Designing a minibinder against UmuD

The target is UmuD from Pasteurellaceae, a subunit of DNA polymerase V, which copies damaged DNA. The binding site combines strands bearing exposed aromatic side chains with neighbouring loops that mix nonpolar and charged residues.

Target sequence: MQPQTKTAASVEQKYSYLPLPLYDDKPQLPYFNKQSDIHYKMDLNRYCIRKPQQTFFLRVTNENLLAWGIEVGDILIIEQREQINEGDLVVIEQDDGLQLYEYFAMKDRQYVFFSLDSNHSNLTIKQLTQLNIQGVVASTIHQLKNRKAA

Starting binder, 67 residues: SRERRARIIVESHYPGYAFLVEQARSGSGMFTAEEVRGFVRKLAARLRALGYDVTADEVERALRALQ

Predicted complex (target, then binder):
Amino acid sequence: MQPQTKTAASVEQKYSYLPLPLYDDKPQLPYFNKQSDIHYKMDLNRYCIRKPQQTFFLRVTNENLLAWGIEVGDILIIEQREQINEGDLVVIEQDDGLQLYEYFAMKDRQYVFFSLDSNHSNLTIKQLTQLNIQGVVASTIHQLKNRKAA
Amino acid sequence: SRERRARIIVESHYPGYAFLVEQARSGSGMFTAEEVRGFVRKLAARLRALGYDVTADEVERALRALQ
Repeated sequence: MQPQTKTAASVEQKYSYLPLPLYDDKPQLPYFNKQSDIHYKMDLNRYCIRKPQQTFFLRVTNENLLAWGIEVGDILIIEQREQINEGDLVVIEQDDGLQLYEYFAMKDRQYVFFSLDSNHSNLTIKQLTQLNIQGVVASTIHQLKNRKAA
Repeated sequence: SRERRARIIVESHYPGYAFLVEQARSGSGMFTAEEVRGFVRKLAARLRALGYDVTADEVERALRALQ
């Protein structure tokens, strides 16, 4: 899977379009009653993208991510950052393209990555710079109407 | 469809964990058997968070049967 864009756009505005209301279903929160505040609380770009110059998107094309609740056709929001935590889905560029690994554990000063694809081996390395790490999955977009999955 | 999804999750992830268990038993892997058991419990917890409780129980049971 190849990235759709190499460069993240600069975020110079608070919103990419007029914000839509976000409702919280907690019964003790009355903020539904302030229409103008609700309208300015939700912008999907601002909600999903923290560092637009370090963000790109990938479409999920296989079922290897079901253990994270991620389905074919979902969009992954990938954020490049220096730190990774156990359990992160990490995008690594290899000779045959972009692949997803779980950063599984640190043991004996070695990073252990689990392949999520039977065609690739697990990775054990001492330094992250030995890998072409492109970023970490920060969030996903799943459309309820399953487009083309059938 | 829910059963199919659970099966795919197990088939894509459990063989890697079973491989770690076998390496731990033989003393050839970098993780001890206790560490591997902890990893399997984390997989089961992830399955439960997604609502696949039966599959999570099966993963834990299968690991005990391998010992």

On the target, Phe104, Val112 and Phe114 form a hydrophobic strand patch flanked by Glu102 and Lys107, while Leu66, Ala67 and Trp68 form a second patch in a loop. The binder meets both with its first two helices and the loop between them. All structures and binding effects here are computed, reflecting a prediction model's judgement of the interface, and none is measured.

The first variant changes binder Arg4 to Leu, Arg5 to Met and Met30 to Glu, and it ranks far lower than the start. The original arginines, in helix 1, form salt bridges with target Glu63 and Glu71, and the loop methionine lies against target Lys107, Gln110 and Thr124. The variant cannot be placed reliably on the target. Losing the charge pairs may matter, but no edit can be singled out.

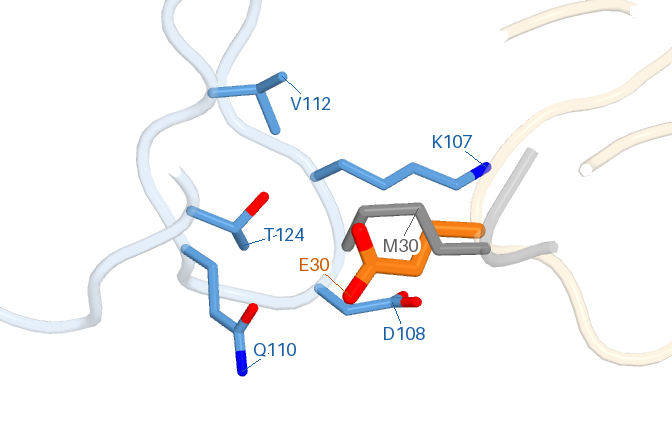
Binder Met30 to Glu near target Lys107, Gln110 and Thr124, with the old side chain gray, the new one orange and target residues blue. Dashes in these pictures mark polar contacts in a single prediction; the text follows the consensus of the predictions, so the two can differ.

Changing Arg4 to Glu, Leu20 to Lys and Phe31 to Tyr also underperforms by a wide margin in silico. In the start, Leu20 of helix 1 covers target Phe104 and Phe114, and loop residue Phe31 meets target Ala105, Lys107 and Val112. No dependable pose emerges. Plausible costs include an acid facing target Glu63 and a charge on the aromatic patch.

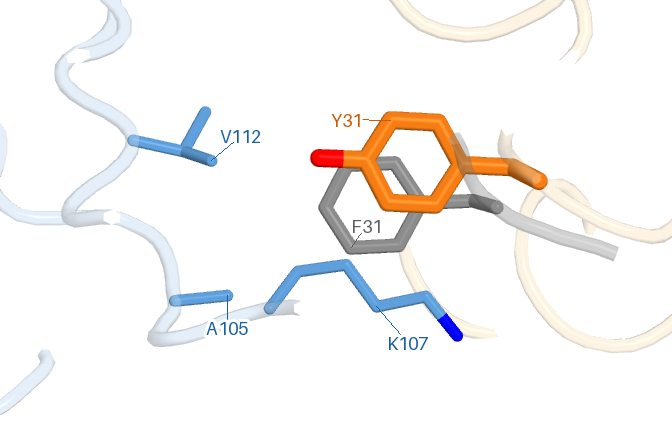
Binder Phe31 to Tyr beside target Ala105, Lys107 and Val112.

Lys42 to Arg, in helix 2, ranks about level with the start. The lysine only grazes target Glu86, whereas the arginine lies against target Phe104 and hydrogen-bonds to its backbone. The added contacts bring no clear predicted benefit, and the edit is not kept.

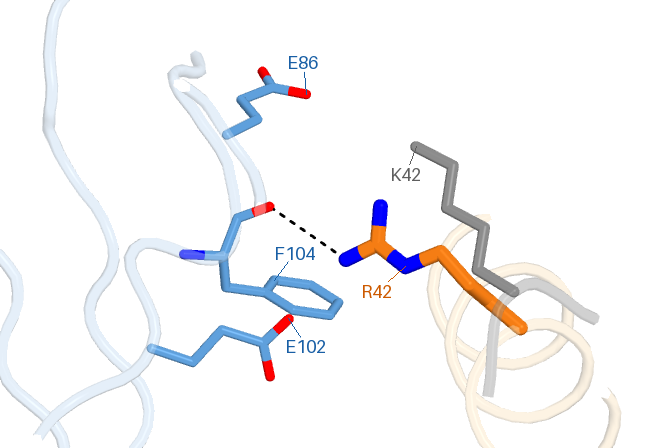
Binder Lys42 to Arg with target Glu86, Glu102 and Phe104.

With Ile9 to Met, the binder is predicted to bind more weakly. This helix 1 isoleucine rests on target Leu66 and Ala67, and the methionine variant has no trustworthy placement. Both side chains are nonpolar, so the loop patch seems sensitive to shape, perhaps preferring a compact branched group to a flexible chain.

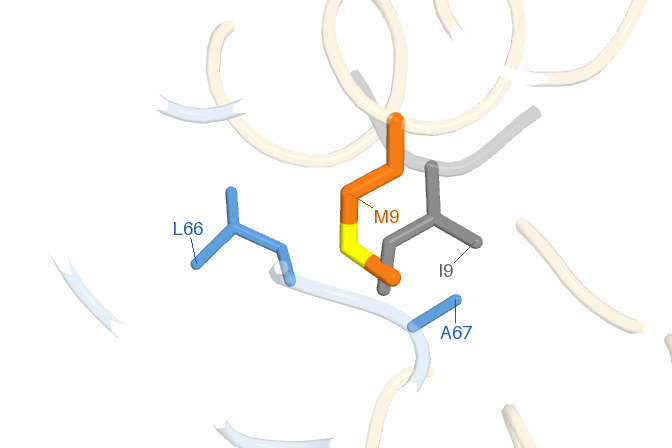
Binder Ile9 to Met next to target Leu66 and Ala67.

Tyr17 to Lys leaves predicted affinity about the same. The helix 1 tyrosine touches target Phe104 and Phe114, while the lysine keeps Phe114 and pairs with target Glu102. A salt bridge may be compensating for lost aromatic packing. The start remains the best design so far.

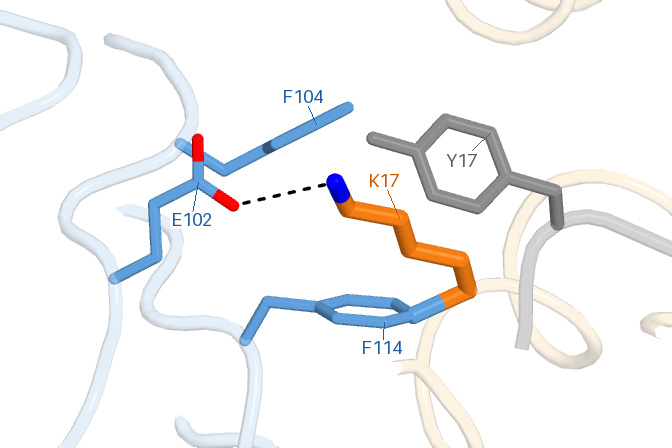
Binder Tyr17 to Lys among target Glu102, Phe104 and Phe114.

A variant combining Ile9 to Ser, Tyr17 to Arg and Leu50 to Lys ranks lower. Ile9 and Leu50, the latter in helix 2, both originally touch target Ala67. Making them polar could strip the loop patch of its nonpolar partners, though the new pose is too uncertain to show this.

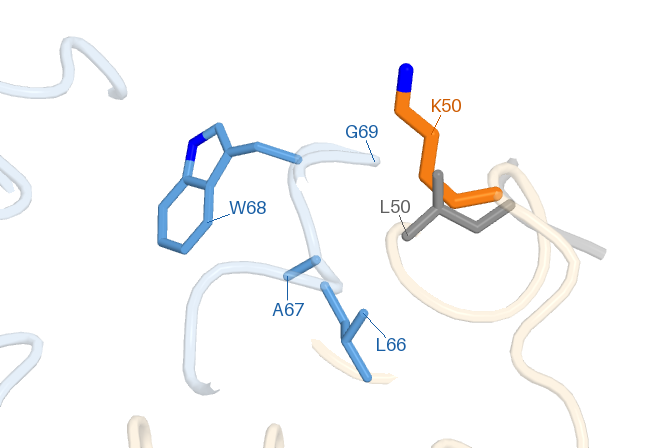
Binder Leu50 to Lys near target Leu66, Ala67, Trp68 and Gly69.

Ser12 to Ala, Pro15 to Gln and Phe39 to Tyr together rank far higher than the start. In helix 1, neither Ser12 nor Pro15 has a lasting target contact. Now Ala12 touches target Asn64, and Gln15 lies against target Ser115, hydrogen-bonds to the backbones of target Asp117 and His120, and uses its own backbone to bond with target Asn122. Glutamine's amide suits a loop with exposed backbone groups, and removing proline also frees a backbone NH.

In helix 2, Tyr39 keeps the old contact with target Phe104, adds Phe114 and hydrogen-bonds to Glu102. The unchanged binder Phe19 settles onto target Val112 and Phe114, while binder Tyr17 leaves Phe114 and binder His13 leaves target Trp68. The gain belongs to the three edits as a group, and all are carried forward.

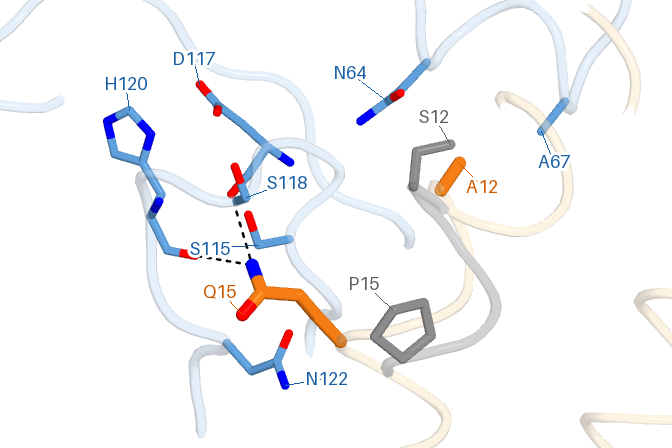
Binder Pro15 to Gln and Ser12 to Ala near target Asn64, Ser115, Asp117, His120 and Asn122, with the old binder laid onto the new pose.

On this new background, Ile9 to Leu, Phe19 to Trp and Glu35 to Arg give a much lower predicted affinity. The edits reshape side chains on both hydrophobic patches and replace the helix 2 salt-bridge partner of target Lys107 with a like charge. Poor fit or repulsion could be responsible, but with no reliable pose the causes stay unresolved.

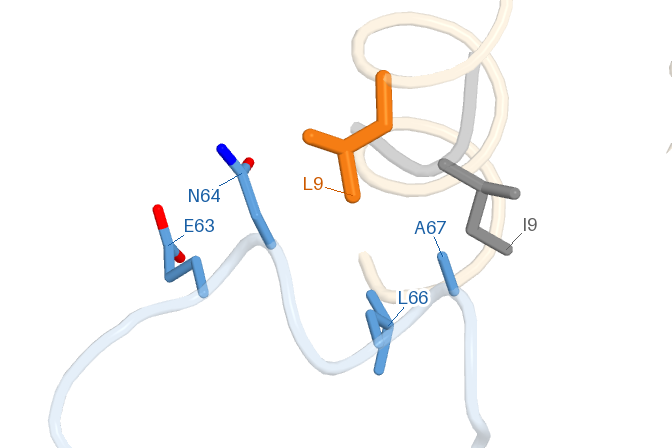
Binder Ile9 to Leu near target Leu66 and Ala67, with the variant laid onto the earlier design's pose.

Gly38 to Ala makes little difference to the ranking and is not kept. Neither residue at this helix 2 position steadily touches the target. Neighbouring Tyr39 loses its hydrogen bond to target Glu102, which suggests that this bond is dispensable.

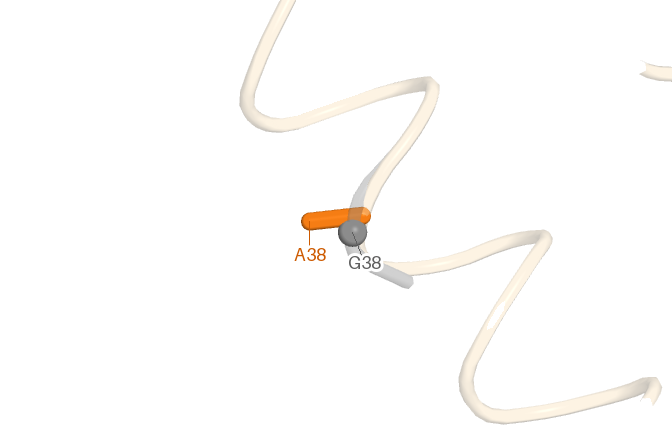
Binder Gly38 to Ala, with no target residue close enough to draw.

The Leu47 to Met variant is expected to be a stronger binder. Position 47, in helix 2, has no persistent target contact before or after. Elsewhere, binder His13 regains target Trp68, and the bond from binder Tyr39 to target Glu102 again disappears. Methionine may adjust how the helices sit together, but the contacts give no direct explanation. This variant becomes the best design so far.

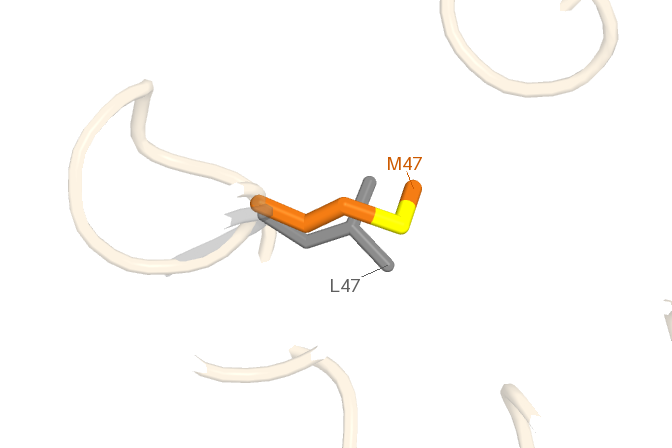
Binder Leu47 to Met, with no target residue within drawing range.

Phe19 to Tyr, Lys42 to Arg and Arg46 to Lys rank about even with that design. Tyr19 covers target Val112 and Phe114 as phenylalanine does. Binder Lys42 by now pairs with target Glu102, and arginine preserves that bridge while adding target Phe104. Further along helix 2, Lys46 gives up the arginine's contacts with target Trp68 and Glu102 and touches Ala67. Gains and losses may cancel, and none of the edits is retained.

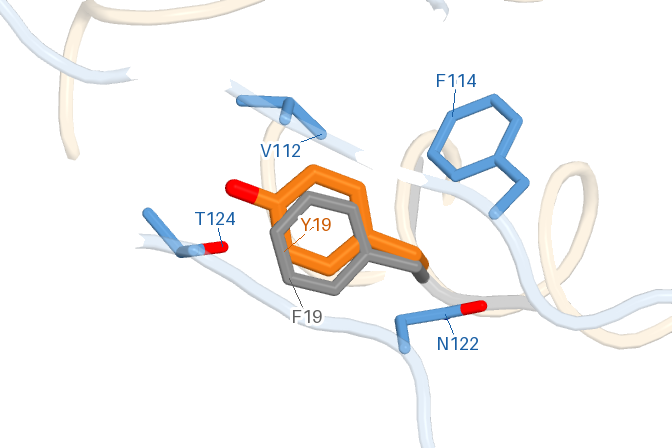
Binder Phe19 to Tyr with target Val112, Phe114, Asn122 and Thr124.

Predicted affinity is also essentially unchanged by Leu20 to Ile, Met30 to Asp and Phe31 to Tyr. Isoleucine maintains the nonpolar cover on target Phe104 and Phe114. Asp30 loses the methionine's packing, moves a backbone hydrogen bond from target Lys107 to Asp108, and sits near that residue's like charge. Tyr31 retains only target Lys107 from the phenylalanine's broader footprint. The binder's loop appears tolerant, though the edits are not carried forward.

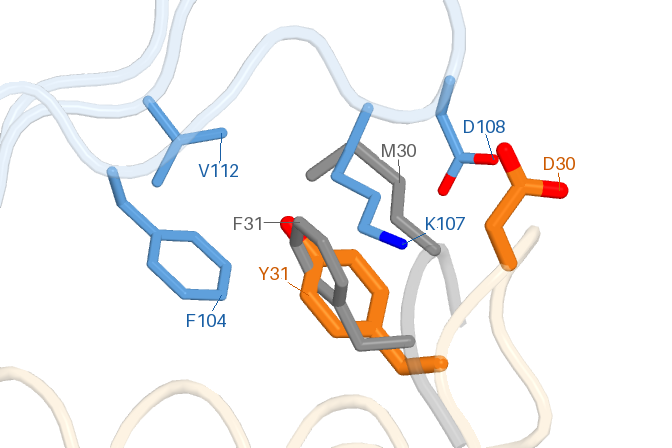
Binder Met30 to Asp and Phe31 to Tyr near target Phe104, Lys107, Asp108 and Val112, with the old binder laid onto the new pose.

Arg4 to Tyr performs much like the best design so far in silico. The salt bridge with target Glu63 gives way to a hydrogen bond and packing against the same residue, so a positive charge seems unnecessary here. Arg4 stays.

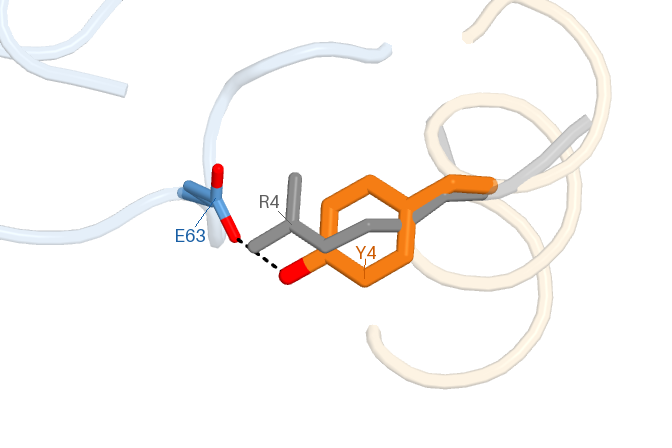
Binder Arg4 to Tyr beside target Glu63.

With Ala6 to Phe, Arg7 to Ala and Ala33 to Glu, the binder is predicted to bind far more weakly. None of the original residues, two in helix 1 and one in helix 2, steadily contacts the target, and the variant's placement is uncertain. Interface contacts do not explain the result, though a disturbance of the binder's own fold is possible.

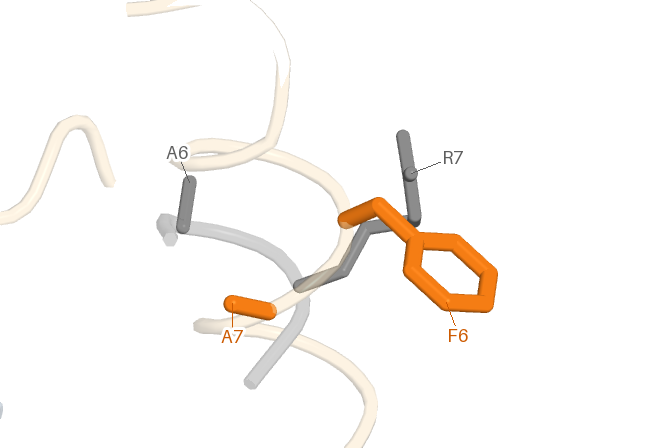
Binder Ala6 to Phe and Arg7 to Ala, with the variant laid onto the earlier design's pose and no target residue near enough to draw.

Leu20 to Lys, now on its own, ranks far lower. Where leucine covers target Phe104 and Phe114, lysine merely brushes Phe114 and Ser115. The binder shifts, and its Arg4, Arg5 and Ile9 lose target Glu63, Leu66 and Ala67, respectively. Since isoleucine is tolerated and both variants containing Lys20 fall sharply, position 20 probably serves as a hydrophobic anchor for helix 1.

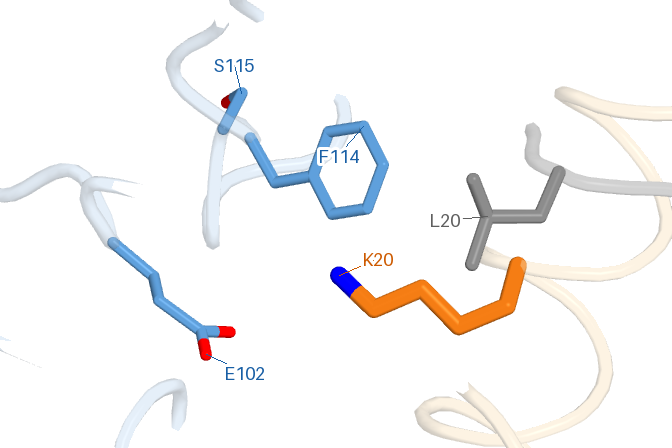
Binder Leu20 to Lys near target Glu102, Phe114 and Ser115, with the old binder laid onto the new pose.

Leu50 to Trp underperforms in silico. Leucine touches target Ala67, and the larger ring reaches Trp68 and Gly69 as well. However, binder His13 and Arg46 trade target Trp68 for Ala67, and binder Lys42 loses its bridge to target Glu102. The extra bulk seems to gain contact at the expense of its neighbours.

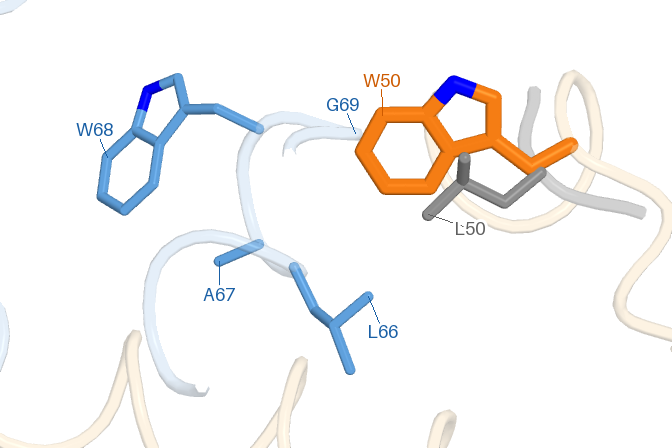
Binder Leu50 to Trp with target Leu66, Ala67, Trp68 and Gly69.

A variant with Arg4 to Pro, Ala12 to Ile and Gln15 to Ser is expected to be a much weaker binder. Ile12 still touches target Asn64, but Pro4 loses target Glu63, and Ser15 makes none of the glutamine's contacts with the target loop from Ser115 to Asn122. The bridge from binder Lys42 to target Glu102 also goes. Serine is probably too short to reach the loop and proline may disturb the helix, although their effects cannot be separated.

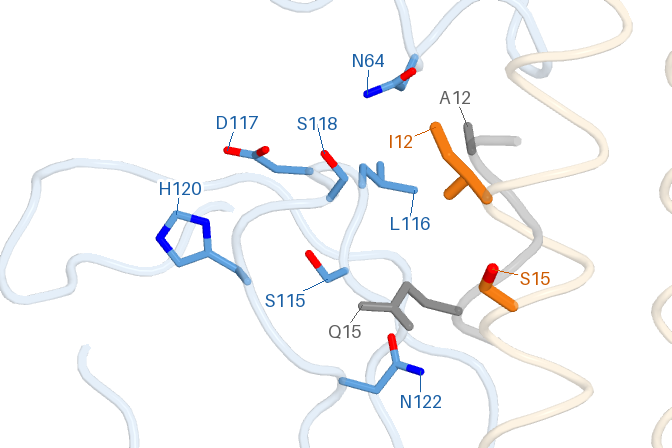
Binder Gln15 to Ser and Ala12 to Ile near target Asn64, Ser115, Asp117, His120 and Asn122.

The best design overall carries Ser12 to Ala, Pro15 to Gln, Phe39 to Tyr and Leu47 to Met. It ranks far higher than the start, and its interface is predicted with confidence.

Final sequence: SRERRARIIVEAHYQGYAFLVEQARSGSGMFTAEEVRGYVRKLAARMRALGYDVTADEVERALRALQ

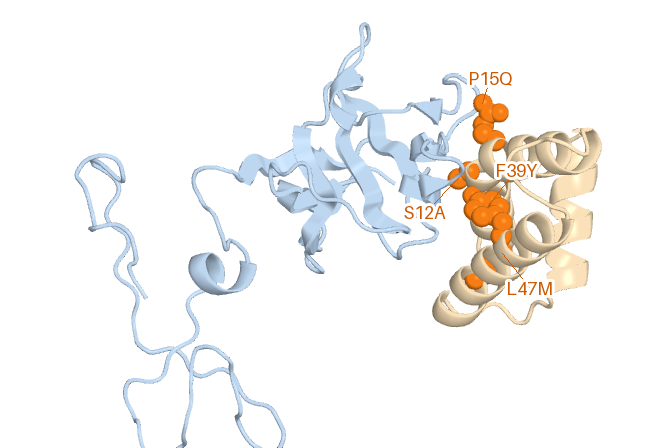
The whole final complex, with the target pale blue, the binder pale orange and the side chains that differ from the start as orange spheres.

The predictions favor a binder that covers both hydrophobic patches with well-fitted side chains. Over target Phe104, Val112 and Phe114, that means leucine or isoleucine at binder position 20 and aromatic rings at 19 and 39. Over target Leu66 and Ala67, it means isoleucine at binder position 9 and leucine at 50. They also favor Gln15 bonding to the target's loop backbone, as part of a set with Ala12 and Tyr39, and methionine at 47, which appears to act indirectly.

Around these patches, binder Arg4 pairs with target Glu63, Arg5 with Glu71, Glu35 with Lys107, and Lys42 and Arg46 with Glu102. Binder positions 4, 17, 30, 31, 42 and 46 accept some substitutions with little predicted change. The predictions argue most directly against lysine at 20, methionine at 9 and tryptophan at 50. They also caution against assuming that added contacts will help, or that residues outside the interface can be changed freely.